# Binding around a loop tryptophan in a Pedobacter DUF1905 protein

A tryptophan at the end of a glycine-rich loop is the landmark of this site on the target, a DUF1905 domain-containing protein from Pedobacter. The site also includes largely nonpolar strands, a loop phenylalanine and a positively charged helix. All structures and binding effects described here are computed, and none has been measured.

Target sequence: MSKAPLIEGTFLLEKIPGKGGWTYLRLPGVSSDYRGKFGTVKVSGTIDDYELINYGLMPIRDGGLFLPIKAEIRKKTGKKEGDKVFVLLYADAEDMPMAMPEDLLVCLQDEPEAYQTYQSYTETERKAFLDWIGEANQDEVRVRRIAQTIDLLLSKQKR

Starting minibinder, 86 residues: MSRFERFFEEFERRARRRLGRFLRTREGRDLFELVREIFDWVEDDPEIEDPFEAFRQMIELIIDLYPERVRRFLRRVLRLAERYMQ

Structure prediction before any mutation:
């Protein structure tokens, strides 16, 4: 797994003209090995001091990538259109779809309504459950987290 | 709740009801997540005068990069958004 940044450098904040007026960064293209569905590239890192976690870079026609810059980022960095920001982004090495652990799969198979709800979640939401379960260092904690996940999924079915 | 937020709630409701079988596929879930990510970038940005226009601009920036099946889905999203524009 690479420890080197995928994108590192200083980039100009740009703004689309007109009433939409959203702010973005235009970033260089990267190897197709990092591209996921719809050409997006999932990254984490920083813009100046603002932390980004699992953001999707979007493809543009010239082969580069763009990243919309939300108001929160502009507020925290004090930056706006025309300013430069330092970007340090890493490919999410753990952004590949995680294989479902066998013990979780067995439990979901025994609870079809929970499994249906789990399958309705996005990859990001499923990853959050898998990460939480995988953080357990002891079997008892892991089993309890699986059970809590199942209980949560069952509560969503009623809605 | 803003008109833009109501649009996305209606989109989510329709996706669950009309696209339920499609959303059980990986492609359908990935497309819905793409639209949700675009919406999240626009939501609650006070410097955006017209969030529907921002949403349209972002989709139109990327739509030509995709195969026709994806483009048709994104055009339907844009048509739904038009109903909530001023």
């Amino acid at each position: 797994m690479s420890k080197a940044p995928l994108i590192e450098g200083t980039f100009l904040l740009e703004k689309i003209p007109g009433k939409g007026g959203w702010t973005y960064l235009r970033l260089p293209g990267v190897s197709s090995d990092y591209r996921g569905k719809f050409g997006t590239v999932k990254v984490s890192g920083t813009i100046d001091d603002y932390e980004l976690i699992n953001y999707g870079l979007m493809p543009i026609r010239d082969g580069g990538l763009f990243l919309p810059i939300k108001a929160e980022i502009r507020k925290k960095t004090g930056k706006k259109e025309g300013d430069k920001v330092f970007v340090l982004l890493y490919a999410d090495a753990e952004d590949m779809p995680m294989a479902m652990p066998e013990d979780l799969l067995v439990c979901l198979q025994d609870e079809p309504e929970a499994y249906q709800t789990y399958q309705s979640y996005t990859e990001t939401e499923r990853k959050a459950f898998l990460d939480w379960i995988g953080e357990a260092n002891q079997d008892e904690v892991r089993v309890r987290r699986i059970a809590q996940t199942i209980d949560l999924l069952l509560s969503k079915q009623k809605r | 709740m803003s008109r833009f937020e109501r649009f996305f709630e209606e989109f989510e409701r329709r996706a669950r009801r009309r696209l339920g079988r499609f959303l059980r596929t990986r492609e359908g879930r990935d497309l819905f997540e793409l639209v949700r990510e675009i919406f999240d970038w626009v939501e609650d940005d006070p410097e955006i005068e017209d969030p529907f226009e921002a949403f349209r601009q972002m989709i139109e920036l990327i739509i030509d990069l995709y195969p026709e099946r994806v483009r048709r889905f994104l055009r339907r999203v844009l048509r739904l958004a038009e109903r909530y524009m001023q």

Mutations are always in the binder. Each variant is made from, and compared with, the incumbent, meaning the best design so far.

## Helix 2 and the acidic loop after it

Q: What do Arg29Asp and Glu47Tyr do to the starting design?

A: They are expected to hurt badly. Binder position 29 has no lasting target contact in either form. In the binder's loop, Glu47 forms a salt bridge with target Arg74, whereas tyrosine rests against target Ala71. Losing the charge pair is the likelier cause.

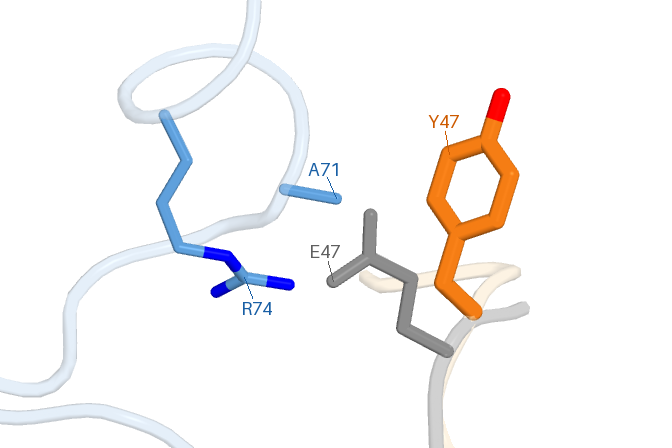
Glu47Tyr is shown with target Ala71 and Arg74, with the old side chain gray, the new one orange and target residues blue. The close-ups each come from a single predicted structure, whose polar contacts are dashed; the discussion ignores those that don't recur across predictions.

Q: How do Arg26Gln and Asp30Tyr fare?

A: This variant is predicted to bind more weakly. Binder Asp30 lies against target Lys37 and Phe38, but tyrosine keeps only Phe38, and binder Gln26 merely grazes the lysine. Binder Leu34 also leaves Phe38. A new salt bridge from binder Arg24 to target Asp139 apparently fails to compensate.

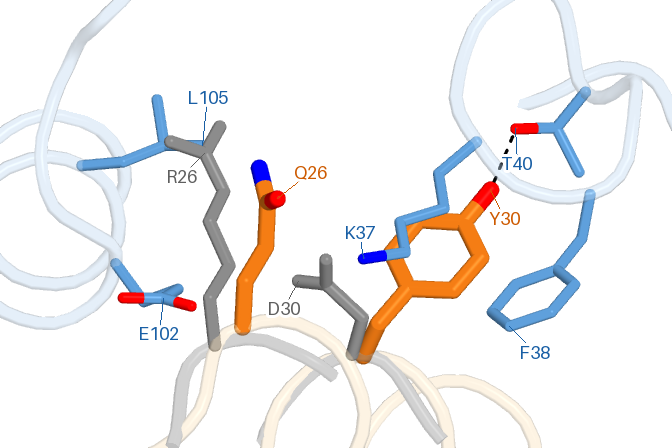
Asp30Tyr and Arg26Gln appear near target Lys37, Phe38 and Thr40, with the old binder overlaid on the new pose.

Q: What happens with Glu37Leu and Glu47Arg?

A: Weaker binding is predicted. Binder position 37 trades a salt bridge with target Lys42 for packing against target Gly56 and Met58. Binder Arg47 pairs with target Glu81 but sits near the target's positive Lys15 and Arg74, so repulsion probably replaces the old attraction to Arg74.

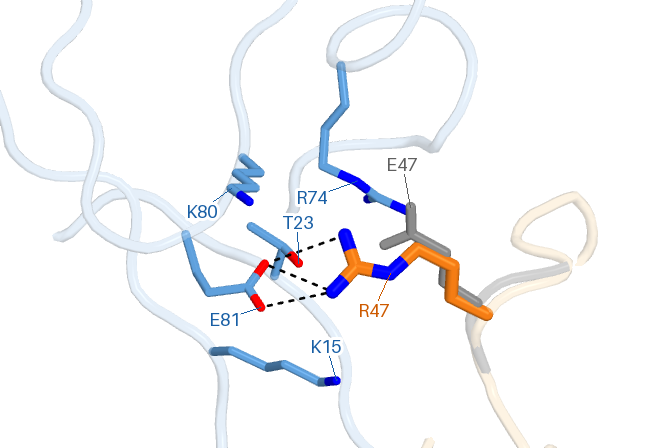
Glu47Arg is drawn among target Lys15, Arg74 and Glu81.

Q: What comes of Glu47Gln, Ile48Ser, Met58Val and Leu61Phe?

A: The variant is predicted to bind far more weakly, and its pose shifts. Binder Gln47 offers target Arg74 only a hydrogen bond, while binder Ser48 bonds to the backbone of target Gly20. In helix 3, the shorter Val58 keeps target Trp22 but loses Pro68, and binder Phe61 exchanges target Trp22 and Ile60 for Tyr24. Lost charge and poorer packing may both contribute.

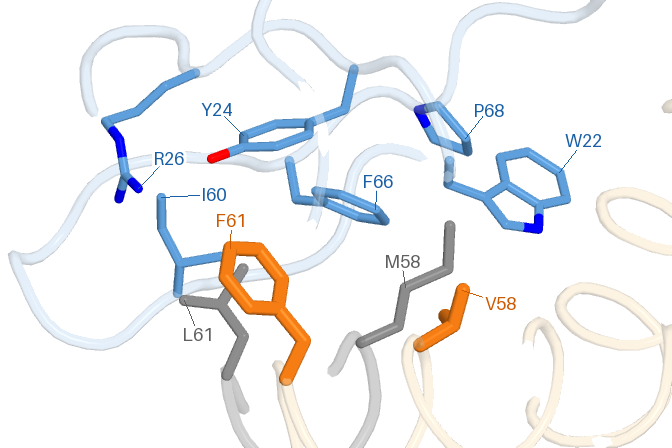
Leu61Phe and Met58Val are shown with target Trp22, Tyr24, Ile60, Phe66 and Pro68.

## Around target Phe38 and the strands

Q: How does the binder respond to Arg26Gln, Leu34Ala, Glu37Asp and Glu49Asp?

A: The set is expected to hurt. The shortened binder residues Ala34 and Asp37 no longer reach target Phe38 and Lys42, respectively, and binder Asp30 and Leu31 also come off Phe38. Little changes at binder positions 26 and 49. Uncovering the aromatic ring is a plausible cost.

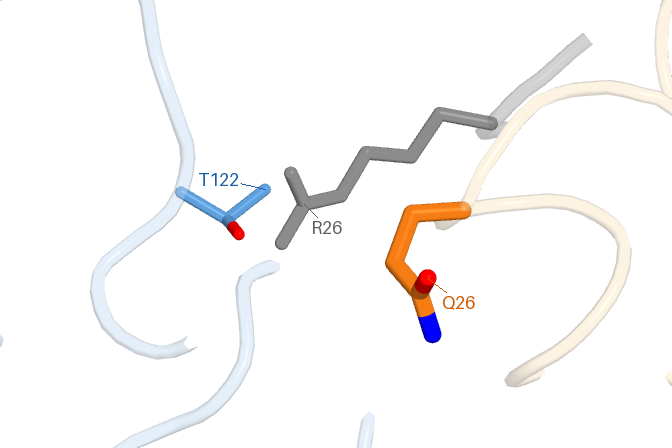
Arg26Gln appears with target Thr122, the old binder superimposed on the new pose.

Q: What about Leu31Asn, Glu49Asp, Glu53Phe and Ile62Leu?

A: This design is predicted to bind more weakly. It gains packing, from binder Phe53 on target Lys19 and from binder Leu62 on target Met58, Pro59 and Phe66. However, the binder's polar Asn31 only brushes target Phe38, its Asp49 has no lasting contact, and its Asp50 loses a backbone hydrogen bond to target Lys19. The losses seem to outweigh the gains.

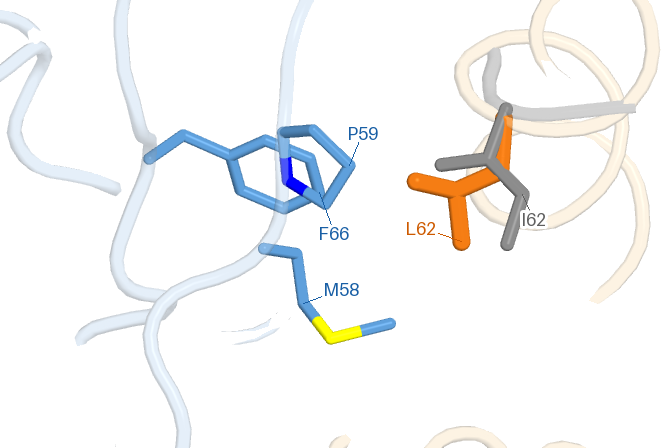
Ile62Leu is shown with target Met58, Pro59 and Phe66, the old binder overlaid on the new pose.

Q: Where do Asp30Glu, Glu37Arg, Leu65Thr and Tyr66Glu lead?

A: They lead to weaker predicted binding. Binder Glu30 and Thr65 keep the old partners, but Arg37 cannot pair with target Lys42. Binder Glu66 still touches target Phe38, without tyrosine's hydrogen bond to its backbone. A carboxylate is probably also a poorer neighbour for that ring.

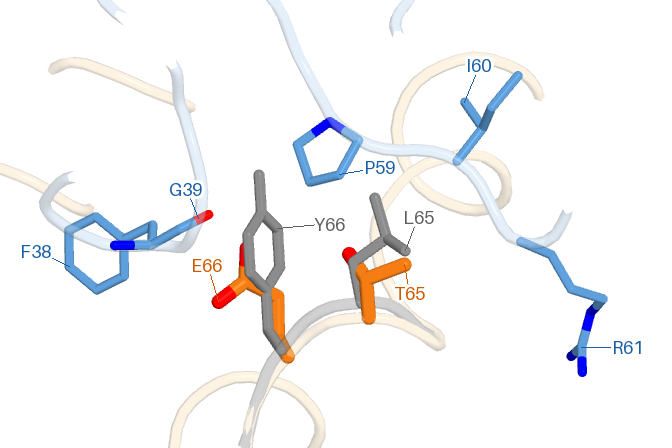
Leu65Thr and Tyr66Glu are drawn with target Phe38, Pro59 and Ile60.

Q: What is the effect of Glu33Leu and Ile62Asp?

A: The pair is expected to hurt, leaving the starting design as the incumbent. Binder position 33 gives up only glancing contacts. Binder Asp62 puts a charge beside the target's nonpolar Met58 and Pro59, a likely mismatch. Target Phe38 also loses its packing with binder Leu34 and its hydrogen bond with binder Tyr66.

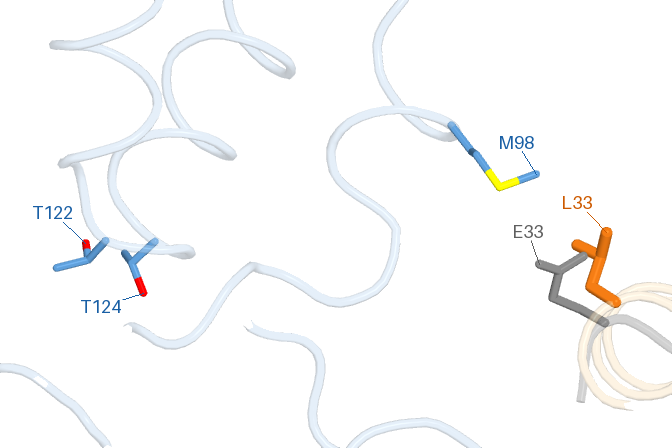
Glu33Leu appears with target Met98, Thr122 and Thr124.

## The end of helix 2 and the adjoining loop

Q: What do Trp41Lys and Pro46Asp do?

A: This variant is predicted to bind more tightly and becomes the incumbent, carrying both mutations forward. Binder Trp41 lies against target Met58 and Pro68. Lysine keeps the Met58 contact and adds hydrogen bonds to target Tyr55 and the backbone of Gly56. Its long carbon chain and polar tip seem to suit this mixed surface. Binder Asp46 only skims target Ala71 and Lys75, though its charge may contribute, and binder Gln57 gains target Ile16. Neither mutation can be credited alone.

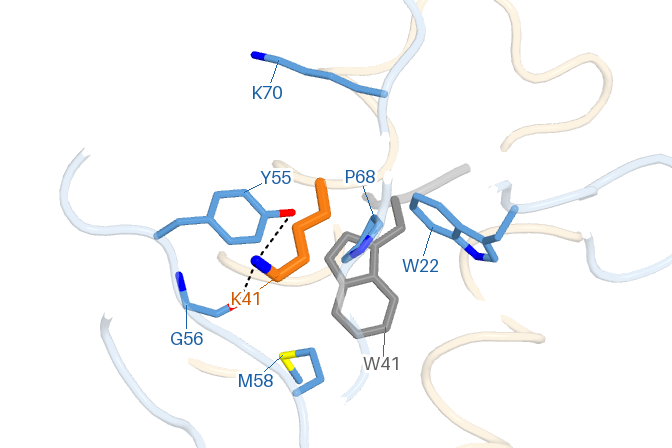
Trp41Lys is shown with target Tyr55, Gly56, Met58 and Pro68.

Q: How do Thr25Ser and Glu49Asp compare with the incumbent?

A: Predicted binding is about the same, and neither is kept. Binder position 25 has no stable target contact, while shortening position 49 loosens its touch on target Lys19. Binder Asp45 also stops packing against target Ala71, with no evident penalty.

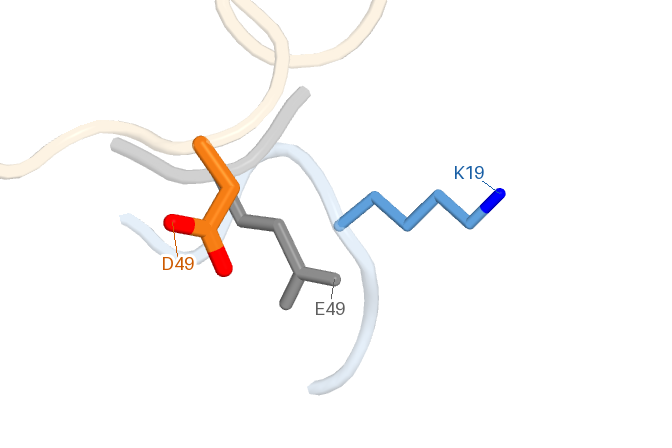
Glu49Asp is drawn beside target Lys19.

Q: What follows from Glu37Asp, Val42Gln, Asp45Asn and Leu65Ala?

A: Binding is predicted to weaken, with a shift in pose. Binder Asp45 engages target Lys70, Ala71 and Arg74, the last through a salt bridge; neutral asparagine bonds to the backbone of target Gly21 instead. Binder Asp37 loses target Lys42, and binder Lys41 loses target Gly56 and Met58. Binder Gln42 adds target Lys70, while binder Ala65 keeps leucine's partners. Detachment from the target's basic helix may explain part of the decline.

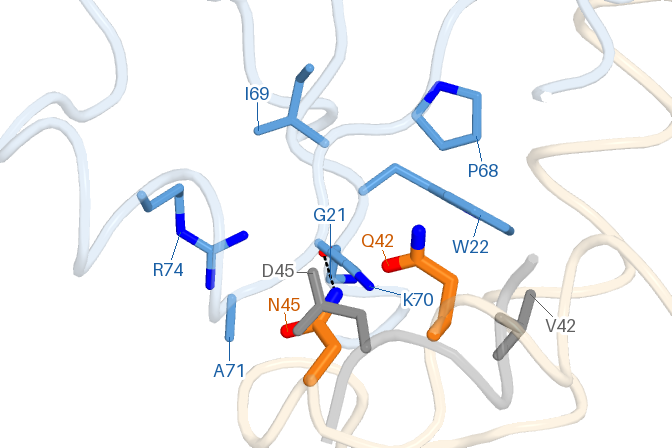
Asp45Asn and Val42Gln appear with target Gly21, Trp22, Lys70, Ala71 and Arg74.

Q: What happens with Arg26Tyr, Arg29Tyr, Asp45Phe and Tyr66Ile?

A: These are expected to hurt severely. The complex cannot be modelled reliably, so the new contacts are unknown. The mutations remove the carboxylate that pairs with target Arg74 and the tyrosine that bonds to target Phe38, either of which could matter.

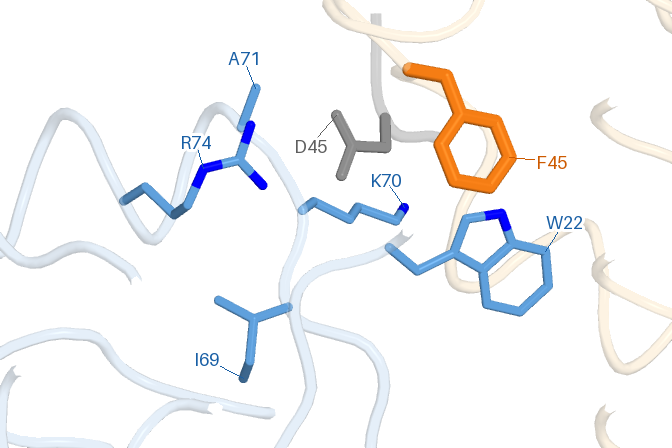
Asp45Phe is shown with target Trp22, Lys70, Ala71 and Arg74.

Q: How do Val42Phe and Leu61Ile fare?

A: Much weaker binding is predicted. Binder Phe42 touches target Trp22, as valine does, and binder Ile61 keeps target Phe66 while exchanging Ile60 for Trp22. Binder Lys41 loses target Gly56 and Met58, and binder Asp45 leaves target Lys70. Added bulk and altered branching may disturb the fit, although the contacts do not fully explain so large a drop.

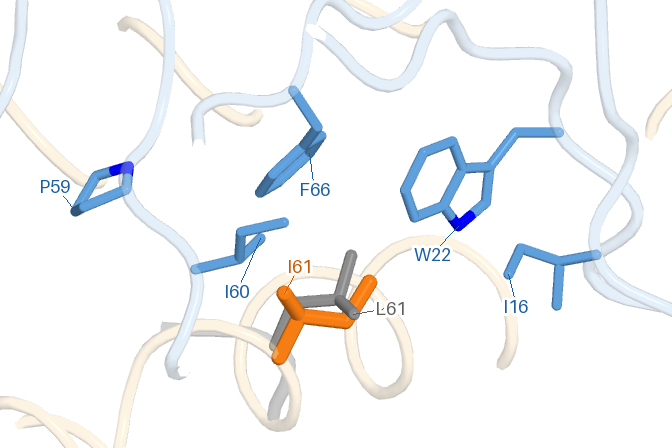
Leu61Ile is drawn among target Trp22, Ile60 and Phe66.

Q: What about Asp44Glu and Glu49Leu?

A: They are expected to make little difference, and the incumbent stays. Binder Glu44 still touches target Lys70 but lacks the salt bridge, and binder Leu49 and Asp50 no longer lie against target Lys19. A new bridge from binder Asp46 to target Lys75 may offset this, or these contacts may simply matter little.

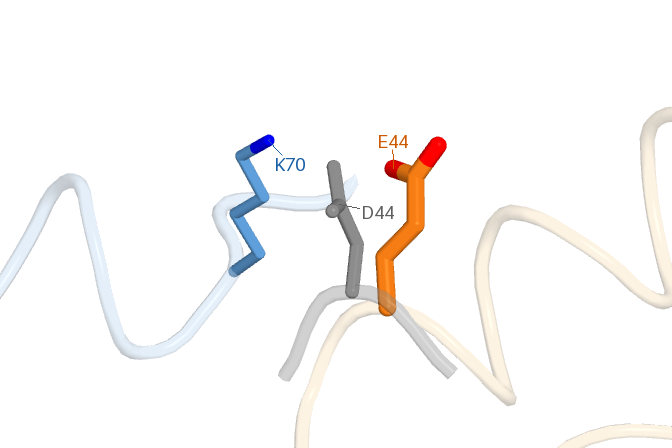
Asp44Glu appears beside target Lys70.

## Helices 2 and 3 against the target's strands

Q: What comes of Glu37Met, Asp40Arg, Ile48Leu and Ile62Pro?

A: Together they are expected to help, and all four pass into the new incumbent. Binder Met37 gives up the salt bridge with target Lys42 to lie across target Gly56 and Met58, a surface that plausibly suits a flexible nonpolar chain. Leucine makes the same trade in an earlier, losing variant, but there it comes with Glu47Arg.

Binder Arg40 has no lasting contact, Leu48 stays on target Trp22, and binder Pro62 stays on target Met58 and Pro59. Elsewhere, binder Leu34 gains target Met58 as binder Lys41 releases it, and binder Leu61 forms a backbone hydrogen bond with target Arg61. Proline cannot donate a helical hydrogen bond and might reshape helix 3 to allow this, but no mutation's share is isolated.

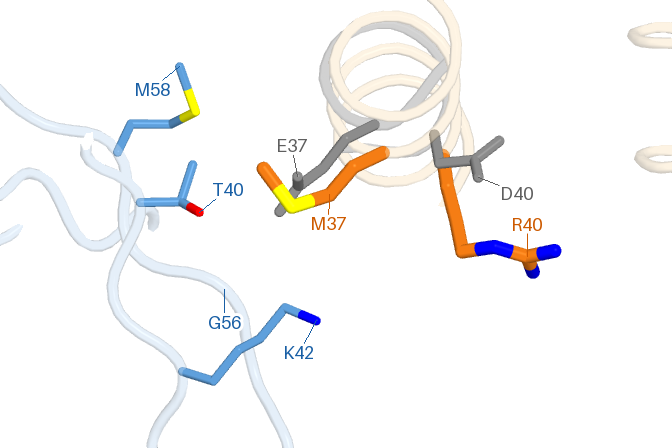
Glu37Met and Asp40Arg are shown with target Thr40, Lys42, Gly56 and Met58.

Q: What is the effect of Lys41Asp, Glu53Arg, Met58Val and Leu61Ile?

A: The variant is predicted to bind far more weakly, in a different pose. Binder Met58 spans target Trp22, Met58, Phe66 and Pro68, whereas valine reaches only Trp22. Binder Ile61 moves to target Ile16 and Gly20, losing Phe66 and the Arg61 backbone bond. Binder Asp41 lacks the hydrogen bond to target Tyr55, and binder Arg53 leaves target Lys19. An underfilled nonpolar centre is one likely cause.

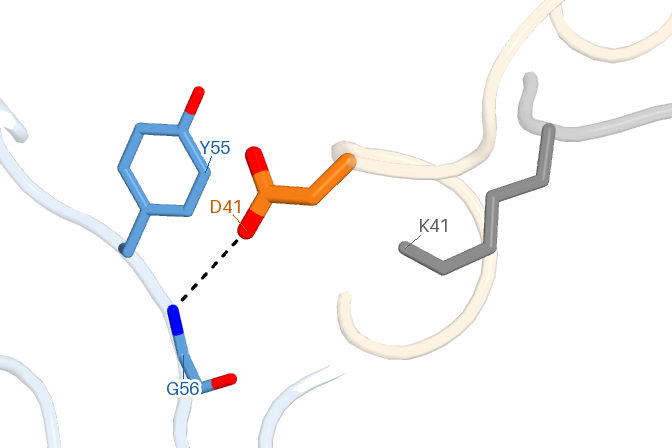
Lys41Asp appears with target Tyr55 and Gly56, the old binder superimposed on the new pose.

Q: How does the binder respond to Asp44Val, Leu48Val, Met58Tyr and Leu65Gln?

A: The combination is expected to hurt greatly and is not kept. Binder position 44 remains marginal, but Val48 falls short of target Trp22. Binder Gln65 trades packing on target Pro59 and Arg61 for a hydrogen bond to the backbone of target Ile60. Binder Tyr58 keeps all of methionine's partners, yet its rigid ring may fit them less well. Binder Ile38 also loses target Met58, and binder Asp45 its hydrogen bond to target Ala71.

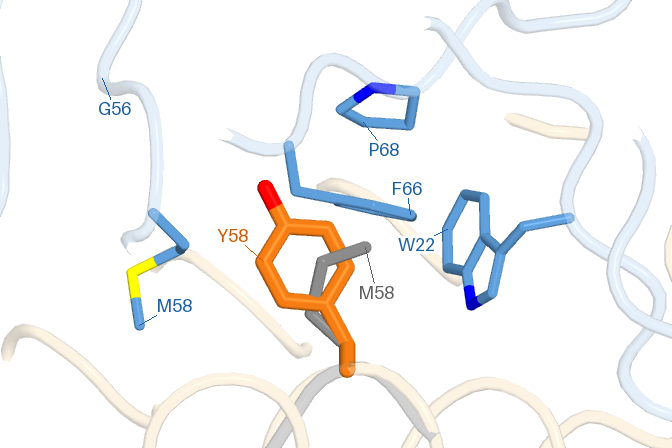
Met58Tyr is drawn among target Trp22, Met58, Phe66 and Pro68.

## The whole interface

The best design carries Glu37Met, Asp40Arg, Trp41Lys, Pro46Asp, Ile48Leu and Ile62Pro. It is predicted to bind far more tightly than the starting design, with a confidently modelled interface.

Final sequence: MSRFERFFEEFERRARRRLGRFLRTREGRDLFELVRMIFRKVEDDDELEDPFEAFRQMIELPIDLYPERVRRFLRRVLRLAERYMQ

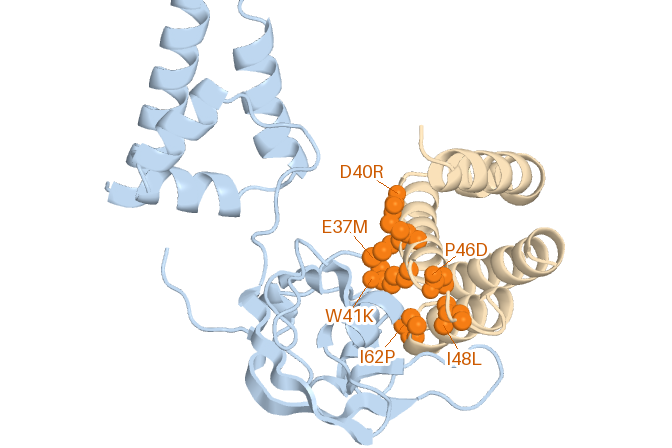
The final complex is shown with the target pale blue, the binder pale orange and side chains that differ from the start as orange spheres.

Because every variant combines mutations, the preferences at individual positions are inferences. At the centre, the predictions favor well-fitted nonpolar side chains: binder Met58 against target Trp22 and the strands, binder Val42 and Leu48 on that tryptophan, and binder Leu61 on target Phe66. Along the target's Tyr55 to Pro59 stretch, they favor a long hydrogen-bond donor at binder position 41, together with nonpolar residues such as methionine at 37 and proline at 62.

On the flanks, the predictions favor acidic residues at binder positions 45 and 47, facing target Arg74, and a cover for target Phe38 made of binder Asp30, Leu31, Leu34 and Tyr66. Binder positions 25, 44 and 49 appear more forgiving. The changes to avoid are neutralizing or reversing the charges facing Arg74, uncovering Phe38, placing a carboxylate at binder position 62, and putting beta-branched or aromatic side chains at binder positions 58 and 61.